Target, a DUF4348 domain-containing protein from Saprospiraceae: MIGLLSCRPKADTQHGPETEFKEGQNEFDLLPESFKHFYSEFHKDSLFQIAHVTFPLEGLPDLTDPEYIGDEKFFWSADQWRFHNAMNSDNPKFKVSYTNMGNVLIIETVTDIKYDLTMIRRFAFSNGQWALIYYAGMNKYSVKEK

Starting antibody Fv: VH: QVQLQESGPGLVKPSETLSLTCTVSGGSSSKVVHDWGWIRQPPGKGLEWIGSIDRDGKTDYNPSLKSRVTISVDTSKNQFSLKMNSMTAADTAVYYCARLDLSLNWEIFAAWSLYIDYWGQGTLVTVSS VL: QSALTQPPSVSGAPGQRVAISCTGSSANIGEYDLVHWYQQLPRTAPKLLIYGNDNRPSGVPDRFSGSQSGTSASLVITGLQPEDEADYFCQSDDDTTNTIVFGTGTKVTVL

In silico complex, binder last:
């Protein structure tokens, strides 16, 4: 699976600055209707959620030291899975953004403003349904050139 | 496992600067990122947050102390330090260094909060003429 | 700076249940905040007792439990033992000042 550095999205430009610093709800509203329906169901019911996660799920654990990101692949297991709640758009501690890649891959990025931590989820459409295929927990990333 | 040890003078004269160092040991092989902090406790009284520093040197200070406080980190020595200017008798306290961790709700999008998972032993600093 | 409000003291006999309240506001014990608890035995440094409202670190007996409701949190000790005699502090983040905030502290006395 591709690590964070190799998965940097370019699609955040699809809606450019709307001027007023609007929240990520505008980005979400423009996603495919099938995805928005799936997203609602995915966060409503724990059995539905587990059934729509690709286990073993590739990703990163929380709070991984940036020096070790990319060293080894990490996978979440079904028996240790914790229910994911929907992002509350009213939560002032987070900034949420979406990248749509061809209506078949949606990348959700959630940034904790106070601690500068970023969570990433990737959803893919395959065989007539959406599924979560990648989850990186809350991590601090470096963009500094070395 | 992780141990924190404060070092520095136990007596400071009024108007002088306190300088404390915390040495971190026992945390080898950790892949988890931590912040580092300072707390004080006047004798017989409660706990007061002083401030913190992250791995990249970003600081966060108690607003009531911010004008007098500098926290720094020296990763080559596994140390971080507290400097507090213009000490007065009201600053007499036990000073603790601390390792901070972020409490993460396993149910995504809930809440995050800093807490102290390891405390130093504390060092008494007395401000007296 | 504001502190979270705790009762100054609570007491109980061995084997009894005691509860310690920690009262704040929506800015420090609100919908997106978590509460942590520390035990300070006499003449020692505090140690972590409960984090993230209700998680016990390894080595903390299961007779200690925590919870949050509204703008308040509670630490409960069941089966009170003589070694539980200590000061207990709650802690959260204050969203207004962007700083860590401690409670005023509660002395637990075992009768």
């Amino acid at each position: 699976m591709i690590g964070l550095l190799s998965c940097r999205p370019k699609a955040d430009t699809q809606h450019g600055p709307e001027t007023e610093f609007k929240e990520g709800q505008n980005e979400f509203d423009l996603l495919p209707e099938s995805f928005k329906h799936f997203y609602s169901e995915f966060h409503k019911d724990s059995l539905f959620q587990i059934a729509h996660v690709t286990f073993p799920l590739e990703g990163l654990p929380d709070l991984t030291d940036p020096e070790y990101i990319g060293d080894e692949k990490f996978f979440w297991s079904a028996d240790q899975w914790r229910f994911h709640n929907a992002m509350n758009s009213d939560n002032p501690k987070f900034k949420v953004s979406y990248t749509n890649m061809g209506n078949v891959l949606i990348i959700e990025t959630v940034t904790d403003i106070k601690y500068d931590l970023t969570m990433i989820r990737r959803f893919a459409f395959s065989n007539g349904q959406w599924a979560l295929i990648y989850y990186a927990g809350m991590n601090k990333y470096s963009v500094k050139e070395k | 496992q992780v141990q924190l040890q404060e070092s520095g003078p136990g007596l400071v004269k009024p108007s002088e600067t306190l300088s404390l160092t915390c040495t971190v040991s026992g945390g080898s092989s950790s892949k988890v990122v931590h912040d580092w902090g300072w707390i004080r406790q006047p004798p017989g009284k409660g706990l007061e947050w002083i401030g913190s520093i992250d791995r990249d040197g970003k600081t966060d200070y108690n607003p009531s102390l911010k004008s007098r406080v500098t926290i720094s980190v020296d990763t080559s020595k596994n140390q971080f330090s507290l400097k507090m200017n213009s000490m007065t008798a009201a600053d007499t306290a036990v000073y603790y260094c601390a390792r901070l961790d972020l409490s993460l709700n396993w149910e995504i999008f809930a809440a995050w909060s800093l807490y102290i998972d390891y405390w130093g032993q504390g060092t008494l600093v007395t401000v007296s003429s | 700076q504001s502190a979270l409000t705790q009762p100054p003291s609570v007491s109980g006999a061995p084997g009894q249940r005691v509860a310690i309240s920690c009262t704040g506001s929506s800015a420090n014990i609100g919908e997106y905040d978590l509460v942590h608890w520390y035990q300070q035995l006499p003449r020692t440094a505090p140690k972590l007792l409960i984090y993230g409202n209700d998680n016990r670190p390894s080595g903390v007996p299961d007779r200690f439990s925590g919870s949050q409701s509204g703008t308040s949190a509670s630490l409960v000790i069941t089966g009170l033992q003589p070694e539980d005699e200590a000061d207990y502090f709650c802690q959260s983040d204050d969203d207004t000042t962007n700083t860590i905030v401690f409670g005023t502290g509660t002395k637990v006395t075992v009768l």

The site includes a short helix carrying Glu67 and Tyr68, strand residues such as Phe94, Leu117 and Met119, and loops bearing Leu63, Asn85, Lys93, Tyr115 and Met138. Target residues have no prefix, while H: and L: mark the antibody's heavy and light chains, each numbered sequentially. All structures and binding effects here are computed and would need checking by experiment. Each mutant is compared with the parent sequence, the best design so far.

## Mutant 1: three CDR-H3 positions

H:Trp106, H:Ile108 and H:Ala110 only graze Phe83, Asn85 and Phe94, respectively. Is H:Trp106Leu/H:Ile108Gly/H:Ala110Leu likely to make the binder stickier?

Result: Yes, it is predicted to be stickier, and it becomes the parent sequence.

H:Leu106 packs against His84 and Met119, and H:Leu110 against Phe94 and Met119. Backbone hydrogen bonds link H:Leu106 and H:Gly108 to Asn85, and H:Leu110 to Asn91. The leucines seem to suit this hydrophobic patch, though no replacement can be credited alone.

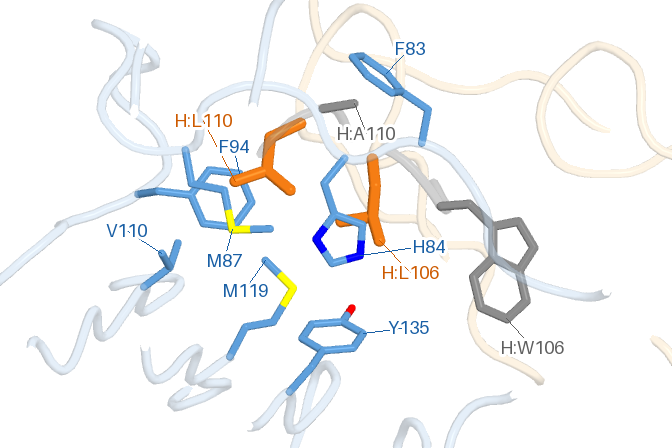
H:Trp106Leu/H:Ala110Leu near His84, Phe94 and Met119, with the old binder laid onto the new pose, old side chains gray, new ones orange and target residues blue. Here and below, any dashes link polar atoms that lie close in one sampled model; the text goes by what most predictions agree on, which may be fewer bonds.

## Mutant 2: across three loops

H:Lys31 pairs backbones with Asp65 and touches Tyr68. H:Leu102 meets Asp62, Leu63 and Met138, while L:Tyr32 lies against Asn91, Pro92 and Lys93. Is H:Lys31Arg/H:Leu102Asn/L:Tyr32Asn a gain, a loss or a wash?

Result: A predicted loss.

H:Arg31 keeps the lysine's contacts, but H:Asn102 retains only Leu63. L:Asn32 hydrogen-bonds to Asn91 and gives up Pro92. Reduced nonpolar packing may explain the decline.

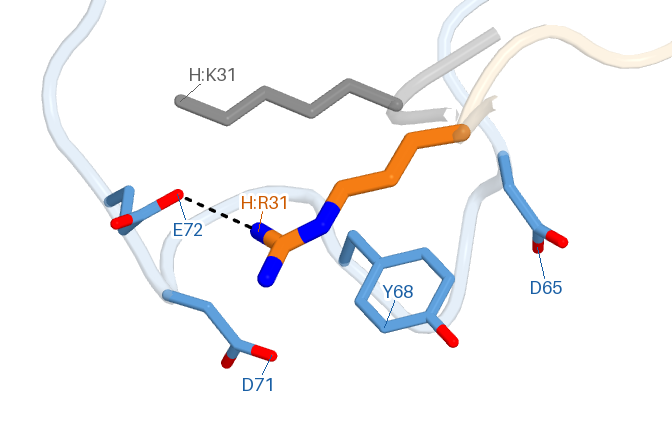
H:Lys31Arg near Asp65, Tyr68 and Glu72.

## Mutant 3: CDR-H3 and CDR-L1

H:Leu106 contacts His84, Asn85 and Met119, L:Tyr32 covers Asn91 through Lys93, and L:Asp33 forms a salt bridge with Lys93. Should I prioritize making H:Leu106Glu/L:Tyr32Ile/L:Asp33Asn?

Result: No, predicted binding falls sharply.

H:Glu106 merely brushes Arg82, L:Ile32 keeps only Asn91, and the salt bridge disappears. A carboxylate probably fits poorly beside Met119, but the light-chain losses could also matter.

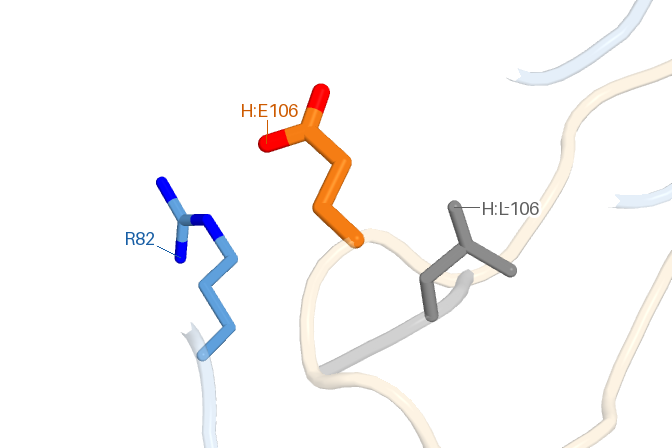
H:Leu106Glu near Arg82, with the old binder laid onto the new pose.

## Mutant 4: heavy position 109

In the parent sequence, H:Phe109 makes only glancing contact with Asn85. How does predicted affinity change with H:Phe109Asn?

Result: Predicted affinity rises greatly, and the replacement is carried forward.

H:Asn109 is just as peripheral, and L:Asn98 loses contact with Tyr115, so the contacts do not explain the gain. Asparagine might favor the loop's bound shape.

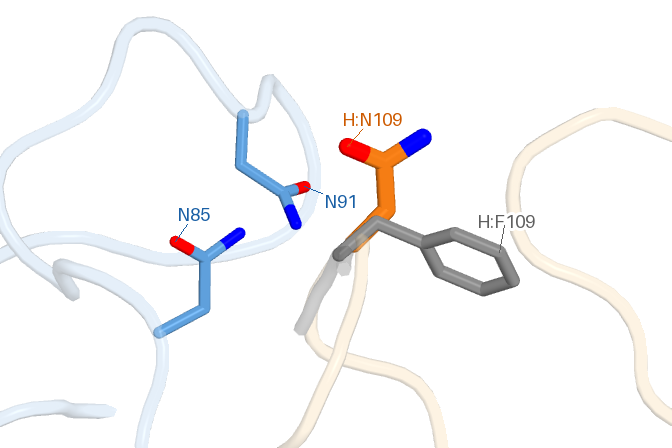
H:Phe109Asn near Asn85 and Asn91.

## Mutant 5: heavy position 104

H:Leu104 rests on Met138, and its backbone hydrogen-bonds to Arg82. If I order H:Leu104Phe, should I expect better or worse binding than with the parent sequence?

Result: Much worse; computed binding drops steeply.

The ring touches Asp62 and Met138, but the Arg82 bond is lost, as is packing between H:Val32 and Leu63 and between H:Trp112 and Leu117. Its bulk may unsettle neighboring contacts.

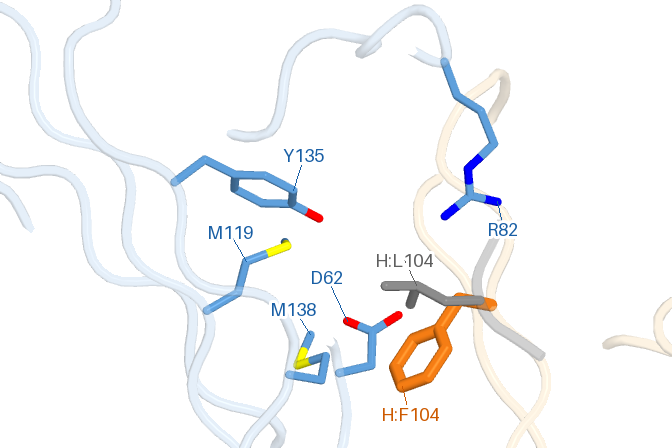
H:Leu104Phe near Asp62, Arg82 and Met138.

## Mutant 6: heavy position 102

H:Leu102 sits among Asp62, Leu63 and Met138. Would H:Leu102Arg help or hurt the interaction?

Result: It is predicted to hurt.

Arginine trades those partners for Tyr115 and Leu117, and H:Leu104 loses its Arg82 bond. A long, charged side chain seems ill suited to the space beside Leu63 and Met138.

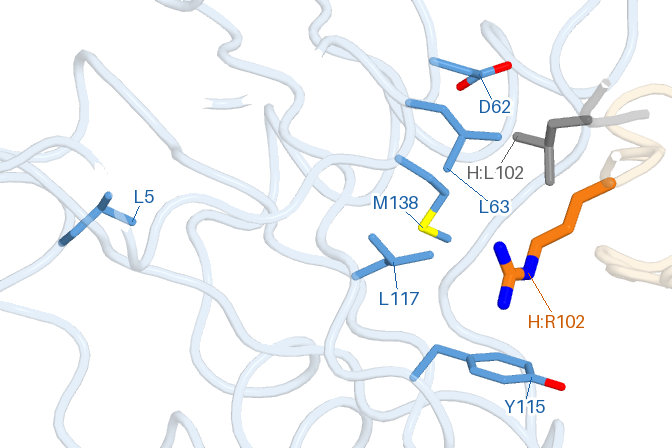
H:Leu102Arg near Leu63, Tyr115, Leu117 and Met138.

## Mutant 7: an arginine and two rings

H:Lys31 contacts Asp65 and Tyr68, H:Leu104 contacts Arg82 and Met138, and H:Leu110 contacts Asn91, Phe94 and Met119. Is H:Lys31Arg/H:Leu104Phe/H:Leu110Tyr likely to make the binder stickier?

Result: No, it is expected to be far less sticky.

H:Arg31 gains a salt bridge with Glu72, H:Phe104 reaches Phe94 and Met119, and H:Tyr110 adds Asn85 and Met87, yet the Arg82 bond is lost. H:Leu104Phe, damaging on its own, is a plausible cause despite the added contacts.

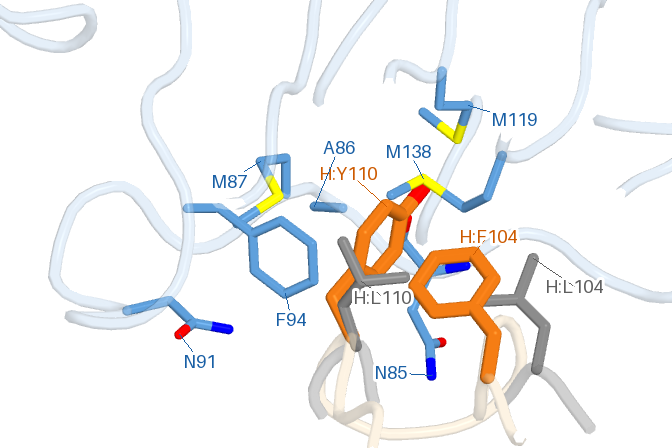
H:Leu104Phe/H:Leu110Tyr near Asn85, Phe94, Met119 and Met138.

## Mutant 8: aromatic positions in both chains

H:His34 has no stable target contact. H:Trp112 lies against Phe94, Tyr115 and Leu117 and hydrogen-bonds to Asp112, while L:Tyr32 covers Asn91 through Lys93. A quick check on H:His34Tyr/H:Trp112Arg/L:Tyr32Gly: gain, loss or wash?

Result: A large predicted loss.

The binder shifts, and neither H:Tyr34 nor L:Gly32 holds the target. H:Arg112 forms a salt bridge with Asp112 but approaches the positive Lys93. Repulsion and lost tyrosine packing may both contribute.

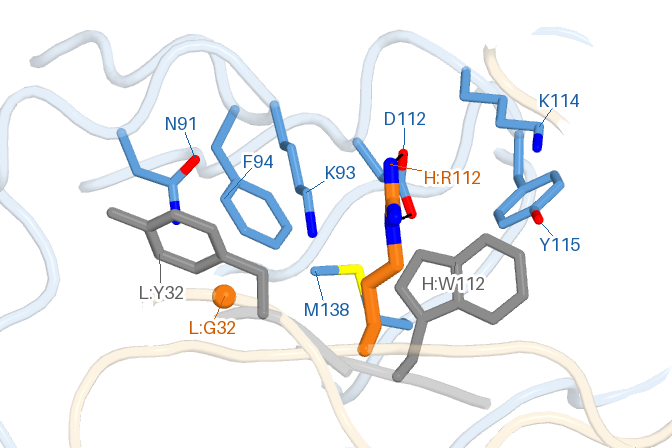
H:Trp112Arg/L:Tyr32Gly near Asn91, Lys93, Phe94 and Asp112.

## Mutant 9: two smaller residues

H:Asp54 skims Lys140, while H:Leu104 engages Arg82 and Met138. Does H:Asp54Gly/H:Leu104Ala deserve priority?

Result: No, modelled binding falls.

H:Gly54 still skims Lys140, but H:Ala104 has no lasting contact and the pose shifts. Alanine may be too short where phenylalanine seems too bulky, although its effect is not isolated here.

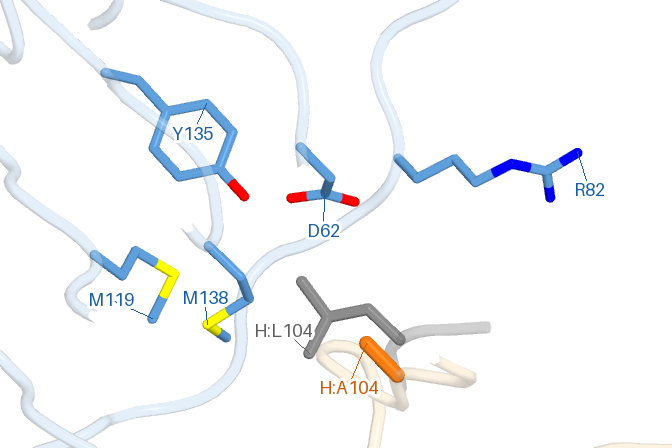
H:Leu104Ala near Asp62, Arg82 and Met138.

## Mutant 10: two serines

H:Ser30 lightly touches Asp65 and Tyr68, and H:Ser52 has no regular target partner. What happens to predicted affinity with H:Ser30Gly/H:Ser52Asp?

Result: Predicted affinity holds about steady, and the parent sequence stays.

Neither new residue keeps a target contact, suggesting that these positions contribute little in this pose.

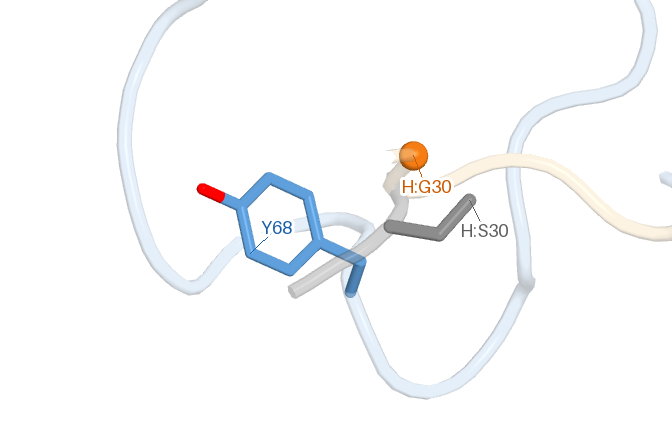
H:Ser30Gly near Tyr68.

## Mutant 11: two hydroxyl groups

H:Leu106 packs against His84 and Met119 and pairs backbones with Asn85, which H:Asn109 grazes. Before I order H:Leu106Tyr/H:Asn109Ser, is it expected to bind better or worse?

Result: Far worse; predicted binding drops heavily.

H:Tyr106 hydrogen-bonds to Asp62 and keeps Met119 but leaves His84, while H:Ser109 has no firm contact. The pose shifts and H:Leu104 loses its Arg82 bond, perhaps to accommodate the ring.

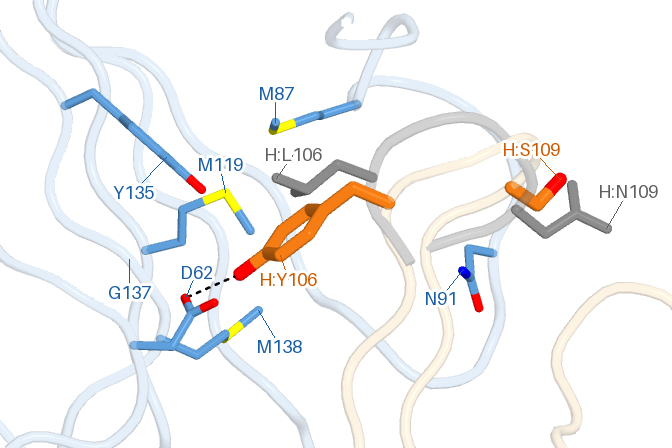
H:Leu106Tyr/H:Asn109Ser near Asp62, Asn91 and Met119.

## Mutant 12: heavy positions 35 and 106

H:Asp35 has no persistent target contact, while H:Leu106 holds His84, Asn85 and Met119. Would H:Asp35Glu/H:Leu106Tyr help or hurt?

Result: It hurts predicted binding considerably.

H:Glu35 brushes Tyr115, and H:Tyr106 hydrogen-bonds to Asp62 and Tyr135. Again the pose shifts, losing the His84 packing and the Arg82 bond. The repetition points to the tyrosine, though it is never tested alone.

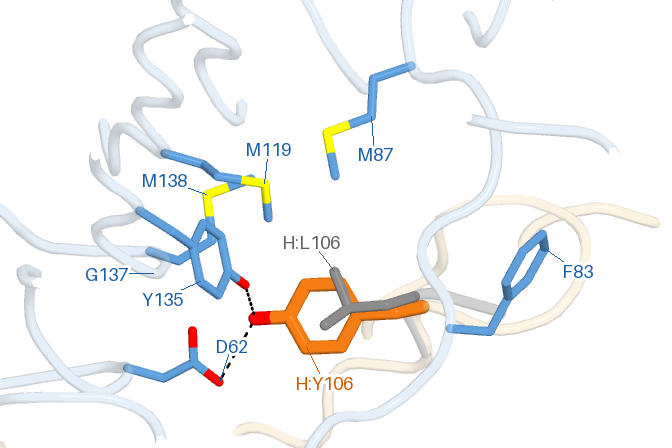
H:Leu106Tyr near Asp62, Met119 and Tyr135.

## Mutant 13: CDR-H2 and CDR-H3

H:Asp54 just reaches Lys140, and the H:Gly108 backbone hydrogen-bonds to Asn85. Is H:Asp54Ser/H:Gly108Asn likely to be stickier?

Result: No, it is predicted to be less sticky.

Both new residues keep those contacts, leaving the decline unexplained. The loop may need glycine's backbone freedom.

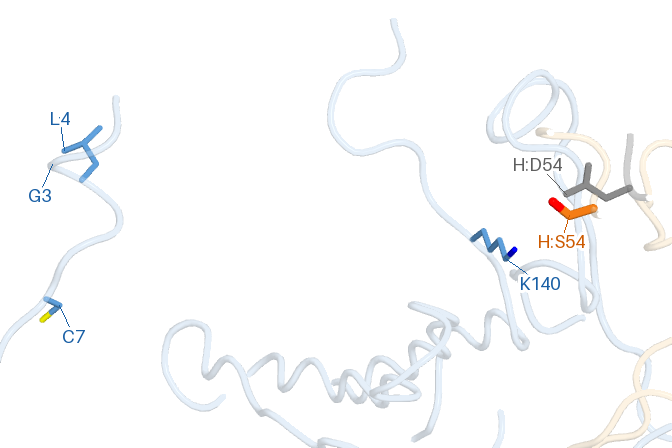
H:Asp54Ser near Leu4, Cys7 and Lys140.

## Mutant 14: leucine to valine

H:Leu102 spans Asp62, Leu63 and Met138. Is H:Leu102Val a gain, a loss or a wash?

Result: A large computed loss.

Valine reaches only Leu63, and H:Leu104 loses its Arg82 bond. Together with the asparagine and arginine mutants, this suggests that leucine's length and shape matter as well as its hydrophobicity.

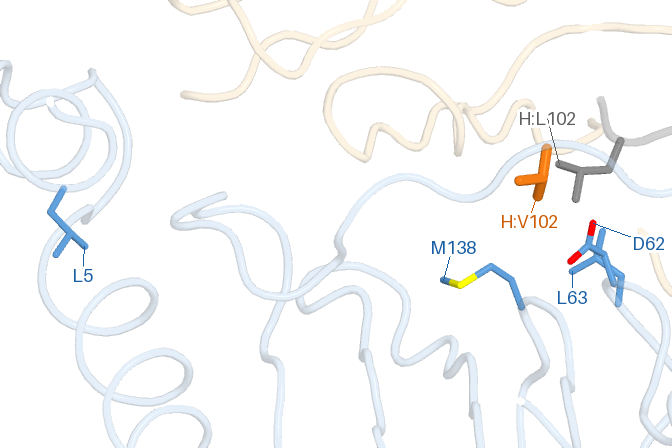
H:Leu102Val near Asp62, Leu63 and Met138.

## Mutant 15: heavy position 108

H:Gly108 meets Asn85 through a backbone hydrogen bond. Should I prioritize H:Gly108Lys?

Result: No, predicted binding falls.

That bond survives, and H:Glu107 gains a salt bridge with Arg82, but H:Leu104 loses its own bond to Arg82. The lysine side chain adds no contact, consistent with a position that mainly shapes the loop.

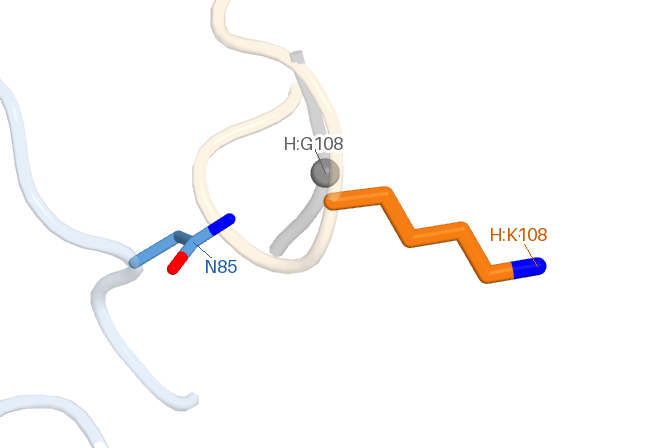
H:Gly108Lys near Asn85.

## Mutant 16: heavy positions 32 and 112

H:Val32 rests on Leu63. H:Trp112 touches Phe94, Tyr115 and Leu117 and hydrogen-bonds to Asp112. How does predicted affinity respond to H:Val32Ile/H:Trp112Leu?

Result: Predicted affinity rises, and both replacements are kept.

H:Ile32 retains Leu63. H:Leu112 gives up the hydrogen bond but packs against all four former partners plus Met138, and H:Asp60 gains a salt bridge with Lys114. Leucine may fit this largely nonpolar surface more closely, though either replacement could be responsible.

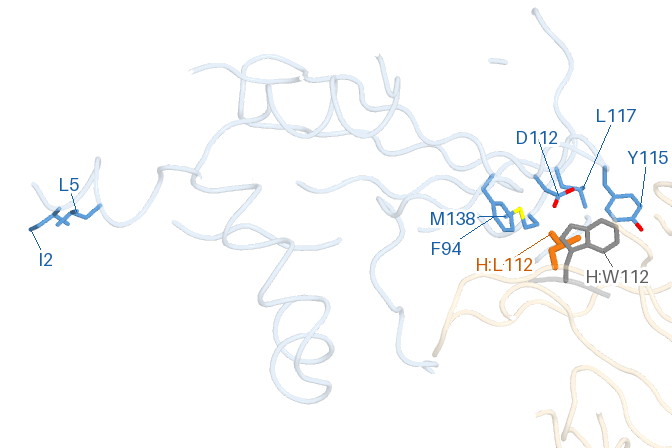
H:Trp112Leu near Phe94, Asp112, Tyr115, Leu117 and Met138.

## What does this target want?

Mutant 16 is the best design overall, with a confidently modelled interface and far better predicted binding than the start. It carries H:Val32Ile/H:Trp106Leu/H:Ile108Gly/H:Phe109Asn/H:Ala110Leu/H:Trp112Leu.

Final sequence: VH: QVQLQESGPGLVKPSETLSLTCTVSGGSSSKIVHDWGWIRQPPGKGLEWIGSIDRDGKTDYNPSLKSRVTISVDTSKNQFSLKMNSMTAADTAVYYCARLDLSLNLEGNLALSLYIDYWGQGTLVTVSS VL: QSALTQPPSVSGAPGQRVAISCTGSSANIGEYDLVHWYQQLPRTAPKLLIYGNDNRPSGVPDRFSGSQSGTSASLVITGLQPEDEADYFCQSDDDTTNTIVFGTGTKVTVL

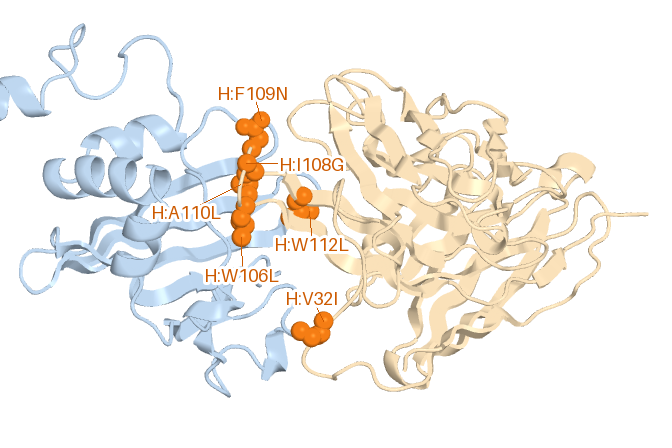
The whole final complex, with the target pale blue, the binder pale orange and side chains that differ from the start as orange spheres.

The predictions favor a leucine-rich CDR-H3. H:Leu102 and H:Leu104 meet Met138, H:Leu106 and H:Leu110 share Met119, and H:Leu112 covers Phe94, Tyr115 and Leu117. Single replacements support the first two directly, while evidence for the others comes from combinations. H:Gly108 and H:Asn109 are also favored, possibly for loop shape.

Around this core, the modelled interface uses backbone hydrogen bonds to Leu63, Asp65, Arg82 and Asn85, and the L:Tyr32 ring against Pro92. Complementary charges complete it: H:Arg55 faces Asp65 and Glu67, while binder aspartates face Lys93, Lys114 and Lys140.

The predictions argue against swapping the core leucines for aromatic, charged or shorter residues, adding a side chain at H:Gly108 and, less certainly, removing the L:Tyr32 ring. They favor preserving the loop's fit over adding hydrogen bonds or salt bridges that disturb it.